# Side-chain chemistry at the interface of a minibinder and a zinc-finger protein

A surface that mixes hydrophobic side chains, exposed backbone and charged groups sets a binder competing demands: it must cover the nonpolar patches while giving partners to the polar atoms it shields from water. The site examined here, on a zinc-finger domain-containing protein from Eubacteriales, spreads that mixture over helices and cysteine-bearing loops. A 94-residue minibinder meets it with two helices.

Target sequence: MDSNCRTCMFSKIEKEQLQKNIEEYIDCLSPEERTGERLYKERLELCLECSNFFNGLCRICGCFVSARAAKIRSYCPGIPKRW

Starting binder: QKKKEKIIKKFFRSQRREFKQFIKERLNEPDTSEEELERAFENFFHFMVQLITDPEMIEELKEFLKELDKLVRKKFPRAAEITREFIEELEKLQ

In silico complex, binder last:
Amino acid sequence: MDSNCRTCMFSKIEKEQLQKNIEEYIDCLSPEERTGERLYKERLELCLECSNFFNGLCRICGCFVSARAAKIRSYCPGIPKRW
Amino acid sequence: QKKKEKIIKKFFRSQRREFKQFIKERLNEPDTSEEELERAFENFFHFMVQLITDPEMIEELKEFLKELDKLVRKKFPRAAEITREFIEELEKLQ
Repeated sequence: MDSNCRTCMFSKIEKEQLQKNIEEYIDCLSPEERTGERLYKERLELCLECSNFFNGLCRICGCFVSARAAKIRSYCPGIPKRW
Repeated sequence: QKKKEKIIKKFFRSQRREFKQFIKERLNEPDTSEEELERAFENFFHFMVQLITDPEMIEELKEFLKELDKLVRKKFPRAAEITREFIEELEKLQ
């Protein structure tokens, strides 16, 4: 979690705002859409250790891994699927 | 309902912005495969369509796909063709 490097990537303020936007989106998912906490953490851990993980995104889809992992009917777009 | 829609729109725009940056970085990598980019575009499009709640978002996504077309067409002409195909798909929703 060394995203505070201001010369390497993004300003700290921009990253905090992005993280907040992602968290708000996940929080607005209905109970029928959102996975349980245990499954969410399992999916997210698999994404974070995956070779396709890149700056919060999956390289296969270019989408935020946390947003995909939080939806109960979502899927890993990888071949083979990691979850 | 209006609060949920605003949250979704804000996330939609954030995801769009980060995808553009992701593509810019891939354009600068010497070993980037066009097939991988085509798959990224397809997966990205299907993810973004799920977020659409009103016609304004359709127009925003169409304009963004036009930006992606211009961004990638010199190096990745097949990915650029995919953006144009997605624009046609979005027009069917209107």

Nothing here has been assayed, and all structures and effects on binding are model predictions. Each trial places a mutation in the parent, meaning the best design so far, and compares the variant with it. Mutations always refer to the binder.

## N43L

The N43L variant is predicted to be a much weaker binder than the parent. N43, on the binder's second helix, lies against target C61, and with leucine there the model finds no reliable placement for the binder. Leucine is similar in size but cannot hydrogen bond, which suggests that this position needs polarity.

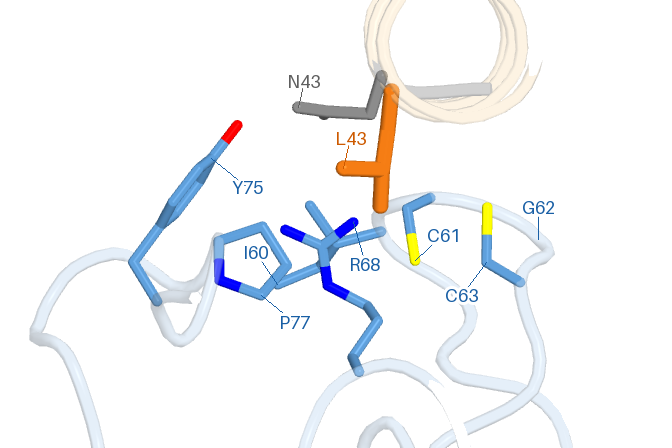
N43L laid onto the parent's pose near target C61, R68 and Y75, with the old side chain gray, the new one orange and target residues blue. Dashes in these pictures mark polar contacts in a single prediction; a bond that most other predictions lack is treated as absent in the text.

## F47N

The predicted outcome of F47N for engagement of the target is a large loss. One turn further along the second helix, the F47 ring rests on target C63 and R68. Asparagine leaves no dependable model of the complex, plausibly because a small amide cannot replace that broad nonpolar face.

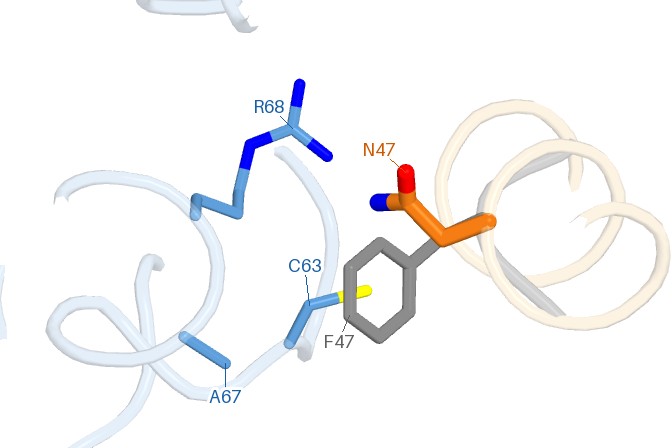
F47N laid onto the parent's pose beside target C63, A67 and R68.

## R39E

When R39E is put into the binder, predicted affinity falls steeply. R39, also on the second helix, hydrogen bonds to the backbone of target P77, whereas the variant has no well-defined binding mode. Proline's backbone can only accept a hydrogen bond, so glutamate, itself an acceptor, is probably a poor partner.

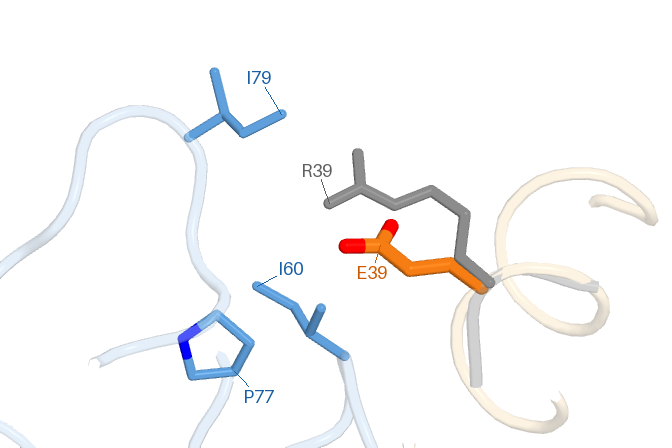
R39E laid onto the parent's pose near target I60, P77 and I79.

## E25S

The E25S variant is about equal to the parent in predicted binding. E25, on the first helix, leans on target F54, while serine makes no lasting contact. Elsewhere, binder E18 gains a salt bridge with target K15. Either the F54 contact is worth little or the new pairing offsets it, and the parent is retained.

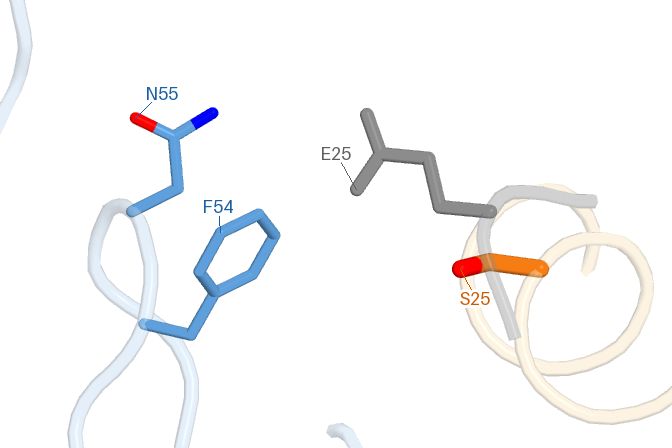
E25S with target F54 and N55.

## K4R

The modelled outcome of K4R is an improvement. Near the start of the first helix, lysine simply lies against target C28. Arginine keeps that contact, hydrogen bonds to the C28 backbone and forms a salt bridge with target E33; binder F44 also meets target C63. The guanidinium group, with its spread of donors, seems able to serve carbonyl and carboxylate together. This variant becomes the parent.

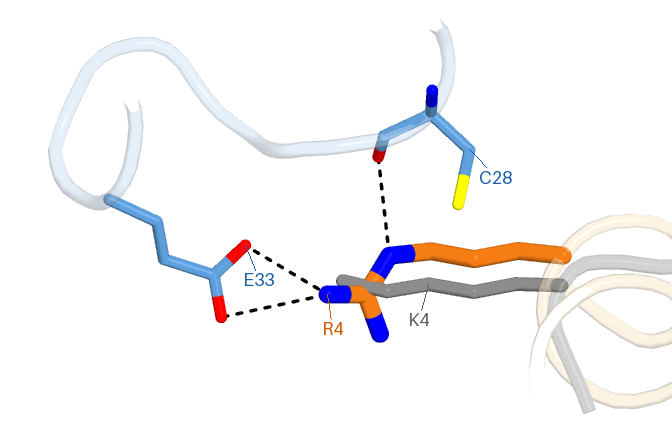
K4R with target C28 and E33.

## I8V

With I8V in the binder, predicted affinity holds. Isoleucine and valine both sit against target Y25 from the first helix. The carbon removed appears dispensable for covering the ring, but nothing is gained, and I8 stays.

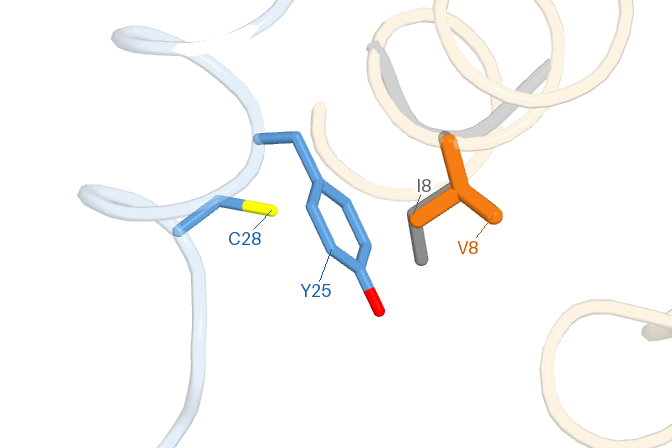
I8V with target Y25 and C28.

## Q15L

The Q15L variant is predicted to bind more weakly than the parent. From the middle of the first helix, Q15 hydrogen bonds to the backbone of target G62 and F64 and lies against C63 and F64. Leucine keeps only the nonpolar contact with F64. Binder R4 also loses its backbone hydrogen bond, and binder I8 and K10 lose contact with target Y25 and N21, respectively. The glutamine amide thus seems to hold the helix in register.

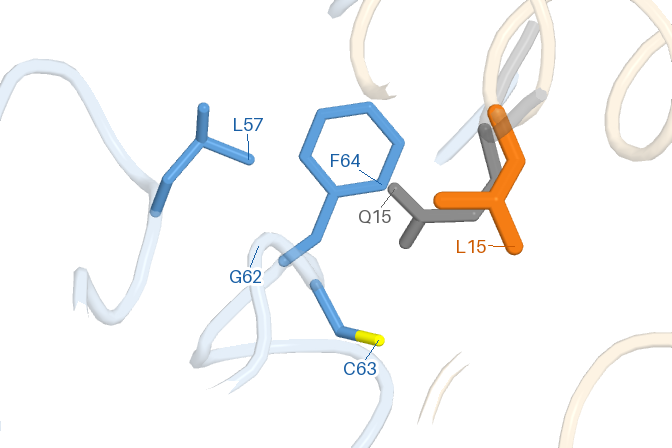
Q15L with target G62, C63 and F64.

## R17Y

R17Y brings essentially no change in predicted engagement. R17, on the first helix, only grazes target L18, and tyrosine finds no consistent partner. The position appears peripheral, and the mutation is not kept.

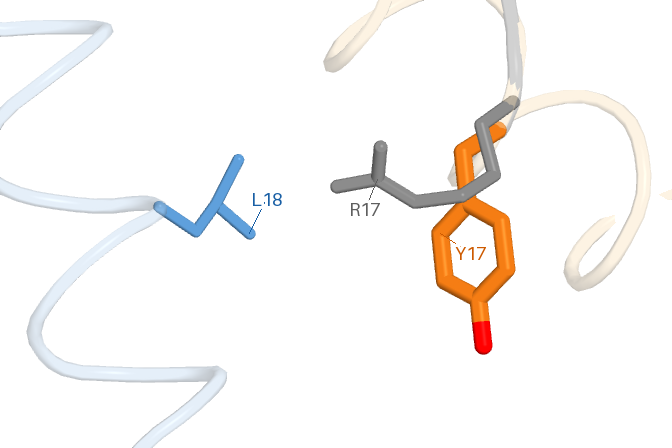
R17Y with target L18.

## N43S

When N43S is introduced, predicted affinity falls. In the current parent, N43 both touches target C61 and hydrogen bonds to target Y75; serine retains only the C61 contact. Neighbouring contacts rearrange, with binder R26 gaining a hydrogen bond to the target R59 backbone and binder Q50 losing its bond to target K71. Polarity alone seems insufficient if the side chain is too short to reach the tyrosine.

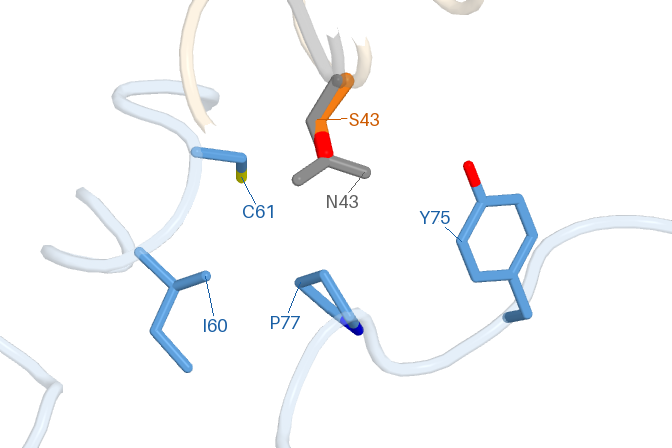
N43S with target C61 and Y75.

## E29I

The E29I variant is predicted to bind about as well as the parent. E29, in the loop between the binder's helices, forms a salt bridge with target R59 that isoleucine replaces with no stable contact. Meanwhile, binder K10 and F11 gain backbone hydrogen bonds to target N21, and K10 loses its salt bridge with target E24. The loop's ion pair looks expendable, though these shifts may mask its value. E29 stays.

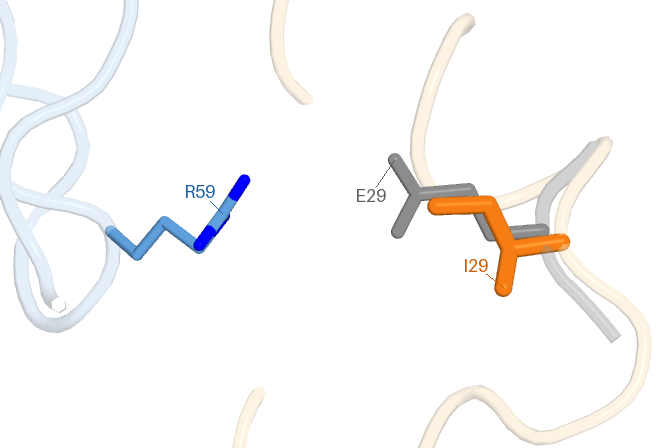
E29I with target R59.

## R4Q

The computed outcome of R4Q is a large loss. In place of arginine's contacts with target C28 and E33, there is no trustworthy arrangement of the complex at all. Glutamine can donate hydrogen bonds, but it is shorter and neutral. Since lysine also supports a bound structure, reach or positive charge is probably what is missing.

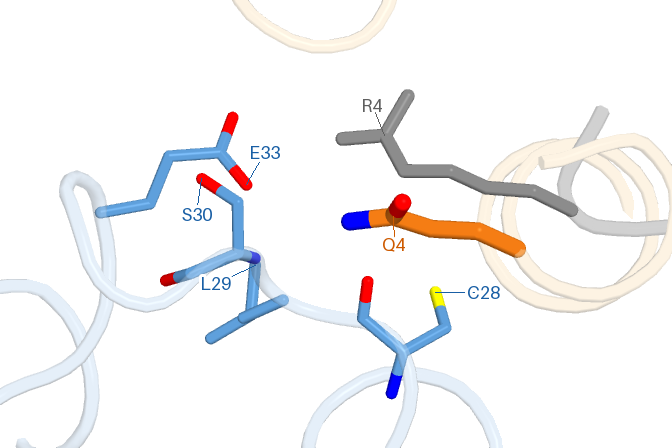
R4Q laid onto the parent's pose near target C28, L29, S30 and E33.

## F47V

With F47V, predicted affinity drops sharply. Valine preserves the hydrophobic character of the ring that covers target C63 and R68, yet the binder cannot be placed with confidence. A short, branched side chain likely fails to span these residues, and it is also less favorable in a helix.

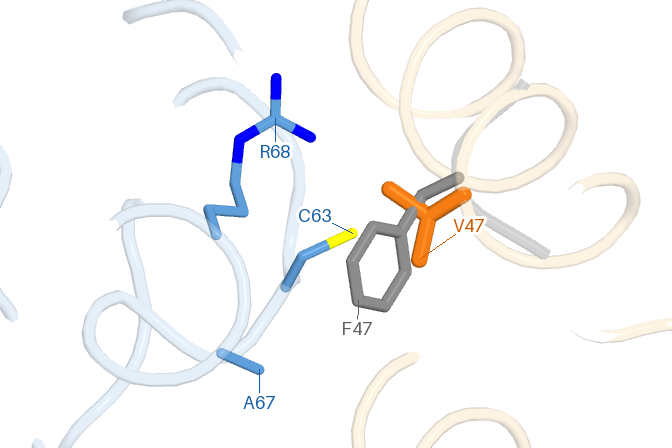
F47V laid onto the parent's pose beside target C63, A67 and R68.

## E18L

The E18L variant is predicted to be a far weaker binder than the parent. Binder E18, on the first helix, lies against target L18 and F64, and leucine instead meets target F10, L57 and F64. That looks like a good hydrophobic match, but other contacts disappear: binder I8 with target Y25, K10 with target E24, and Q15 with the side of target F64. The branched side chain may wedge the helix out of position.

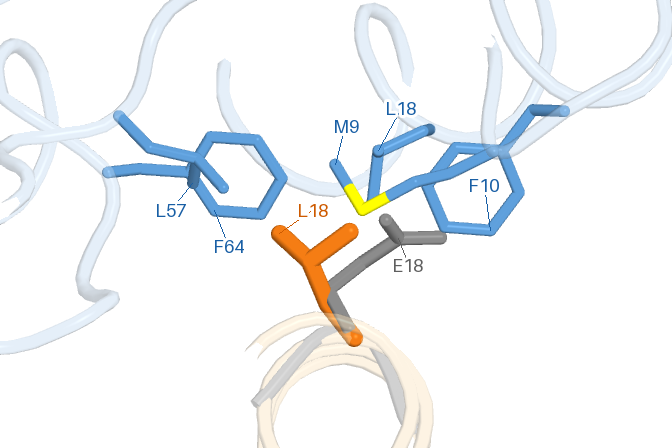
E18L with target F10, L18, L57 and F64.

## R4S

The predicted result of R4S is a large loss of engagement. Serine scarcely reaches target C28, the backbone hydrogen bond and the salt bridge to target E33 are gone, and the binder shifts on the target. Together with R4Q, this suggests that a long, basic side chain secures this end of the helix.

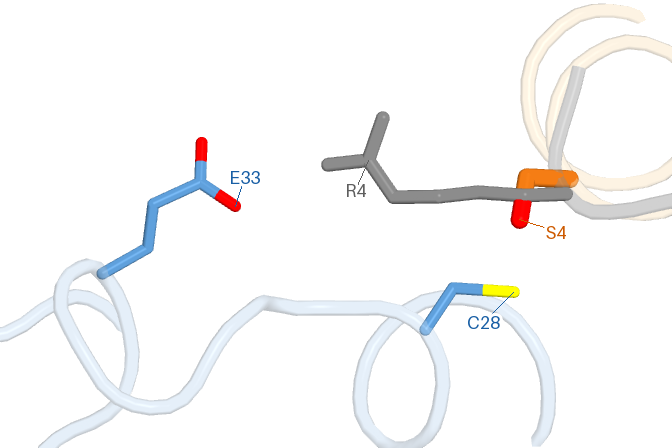
R4S with target C28 and E33.

## F47M

When F47M is put into the binder, modelled affinity falls a long way. Methionine is large, nonpolar and comfortable in a helix, but exchanging it for the ring on target C63 and R68 again leaves the binding mode unresolved. What asparagine, valine and methionine all lack is a flat, rigid aromatic face, which is therefore the likely requirement.

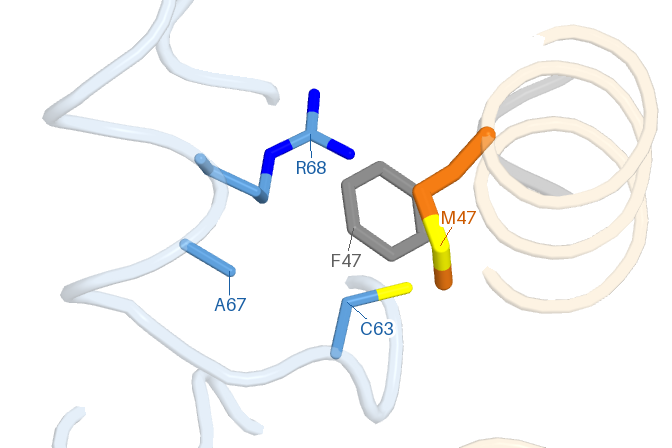
F47M laid onto the parent's pose beside target C63, A67 and R68.

## L51F

The L51F variant is a weaker binder than the parent in the prediction. Leucine and phenylalanine both contact target Y25 from the second helix, so the contacts do not explain the decline. The ring may simply fit the available space less well.

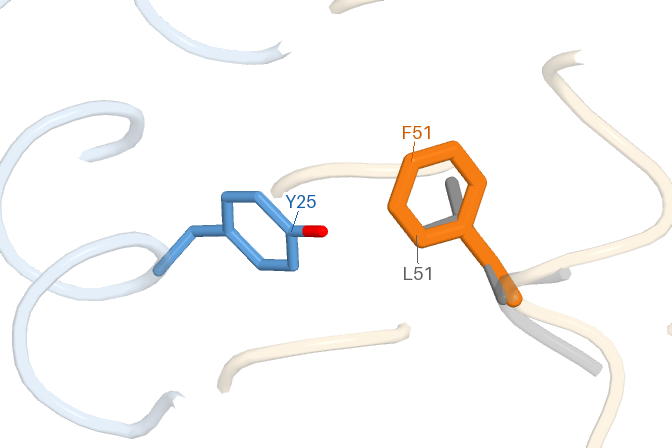
L51F with target Y25.

## N43E

For predicted engagement of the target, N43E is an improvement. Glutamate preserves asparagine's contact with target C61 and hydrogen bond to target Y75, while also resting against Y75 and forming a salt bridge with target R68. Binder R39 gains contact with target I60, and binder K10 loses its contact with target N21. Read alongside leucine and serine, this points to a need for a hydrogen-bonding group with enough reach, ideally a negative one. N43E joins K4R in the parent.

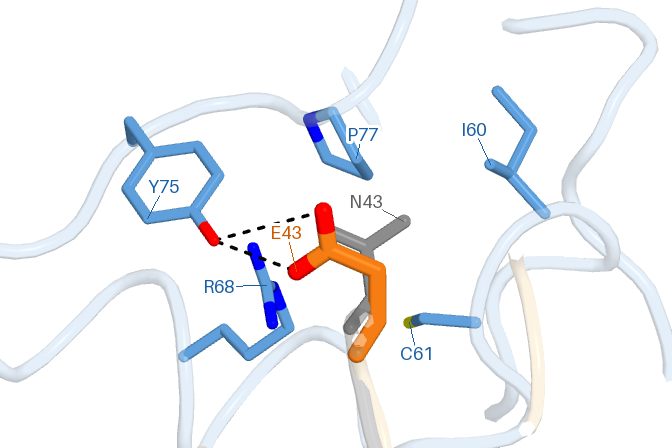
N43E with target C61, R68 and Y75.

## E18A

With E18A in the binder, predicted affinity rises. Where glutamate meets target L18 and F64, alanine meets target F10 and F64, without the losses elsewhere that accompany leucine. A methyl group plausibly removes charge from a hydrophobic patch without crowding it, and alanine also favors the helix. The mutation is carried forward.

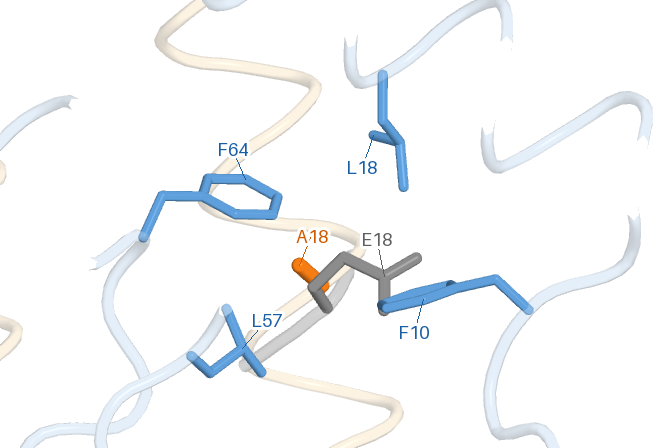
E18A with target F10, L18, L57 and F64.

## A40M

The A40M variant is about level with the parent in predicted binding. On the second helix, alanine touches target C61, and methionine extends to target I60 as well. Binder R39 gains contact with target I79, but E43 loses its salt bridge to target R68 and F44 leaves target C63. Gains and losses appear to cancel, and A40 stays.

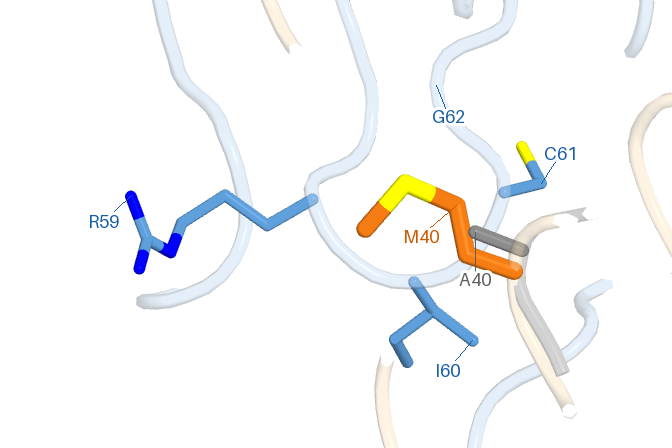
A40M with target I60 and C61.

## The design carrying K4R+E18A+N43E

The best design overall is K4R+E18A+N43E. It is predicted to bind far better than the starting design, and its interface is modelled with confidence. R4 retains its hydrogen bond to the target C28 backbone, although its salt bridge to target E33 is not seen in this structure.

Final binder: QKKREKIIKKFFRSQRRAFKQFIKERLNEPDTSEEELERAFEEFFHFMVQLITDPEMIEELKEFLKELDKLVRKKFPRAAEITREFIEELEKLQ

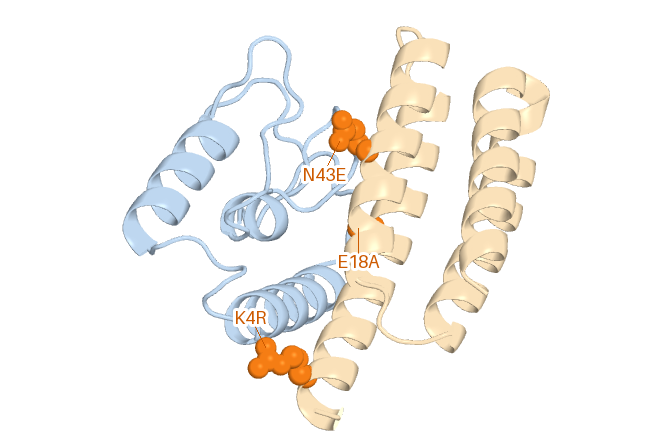
The whole final complex, with the target pale blue, the binder pale orange and the side chains that differ from the start as orange spheres.

## What the target asks of a binder

On the binder's first helix, the predictions favor arginine at position 4 to meet target C28, glutamine at 15 to bond with the backbone of target G62 and F64, and a small alanine at 18 against target F10 and F64. Binder F11 and F22 also cover nonpolar target surface, but their contributions are untested.

On the second helix, they favor arginine at 39 for the target P77 backbone, glutamate at 43 for target Y75 and R68, phenylalanine at 47 over target C63 and R68, and leucine at 51 beside target Y25. Binder positions 8, 17, 25, 29 and 40 tolerate the replacements tried, without predicted benefit.

The predictions argue against shorter, neutral residues at position 4, an acid at 39, serine at 43 and loss of the ring at 47. They also discourage adding hydrophobicity for its own sake: leucine at 15 or 43 removes a hydrogen-bonding group, and leucine at 18 or phenylalanine at 51 lowers predicted affinity despite facing nonpolar partners.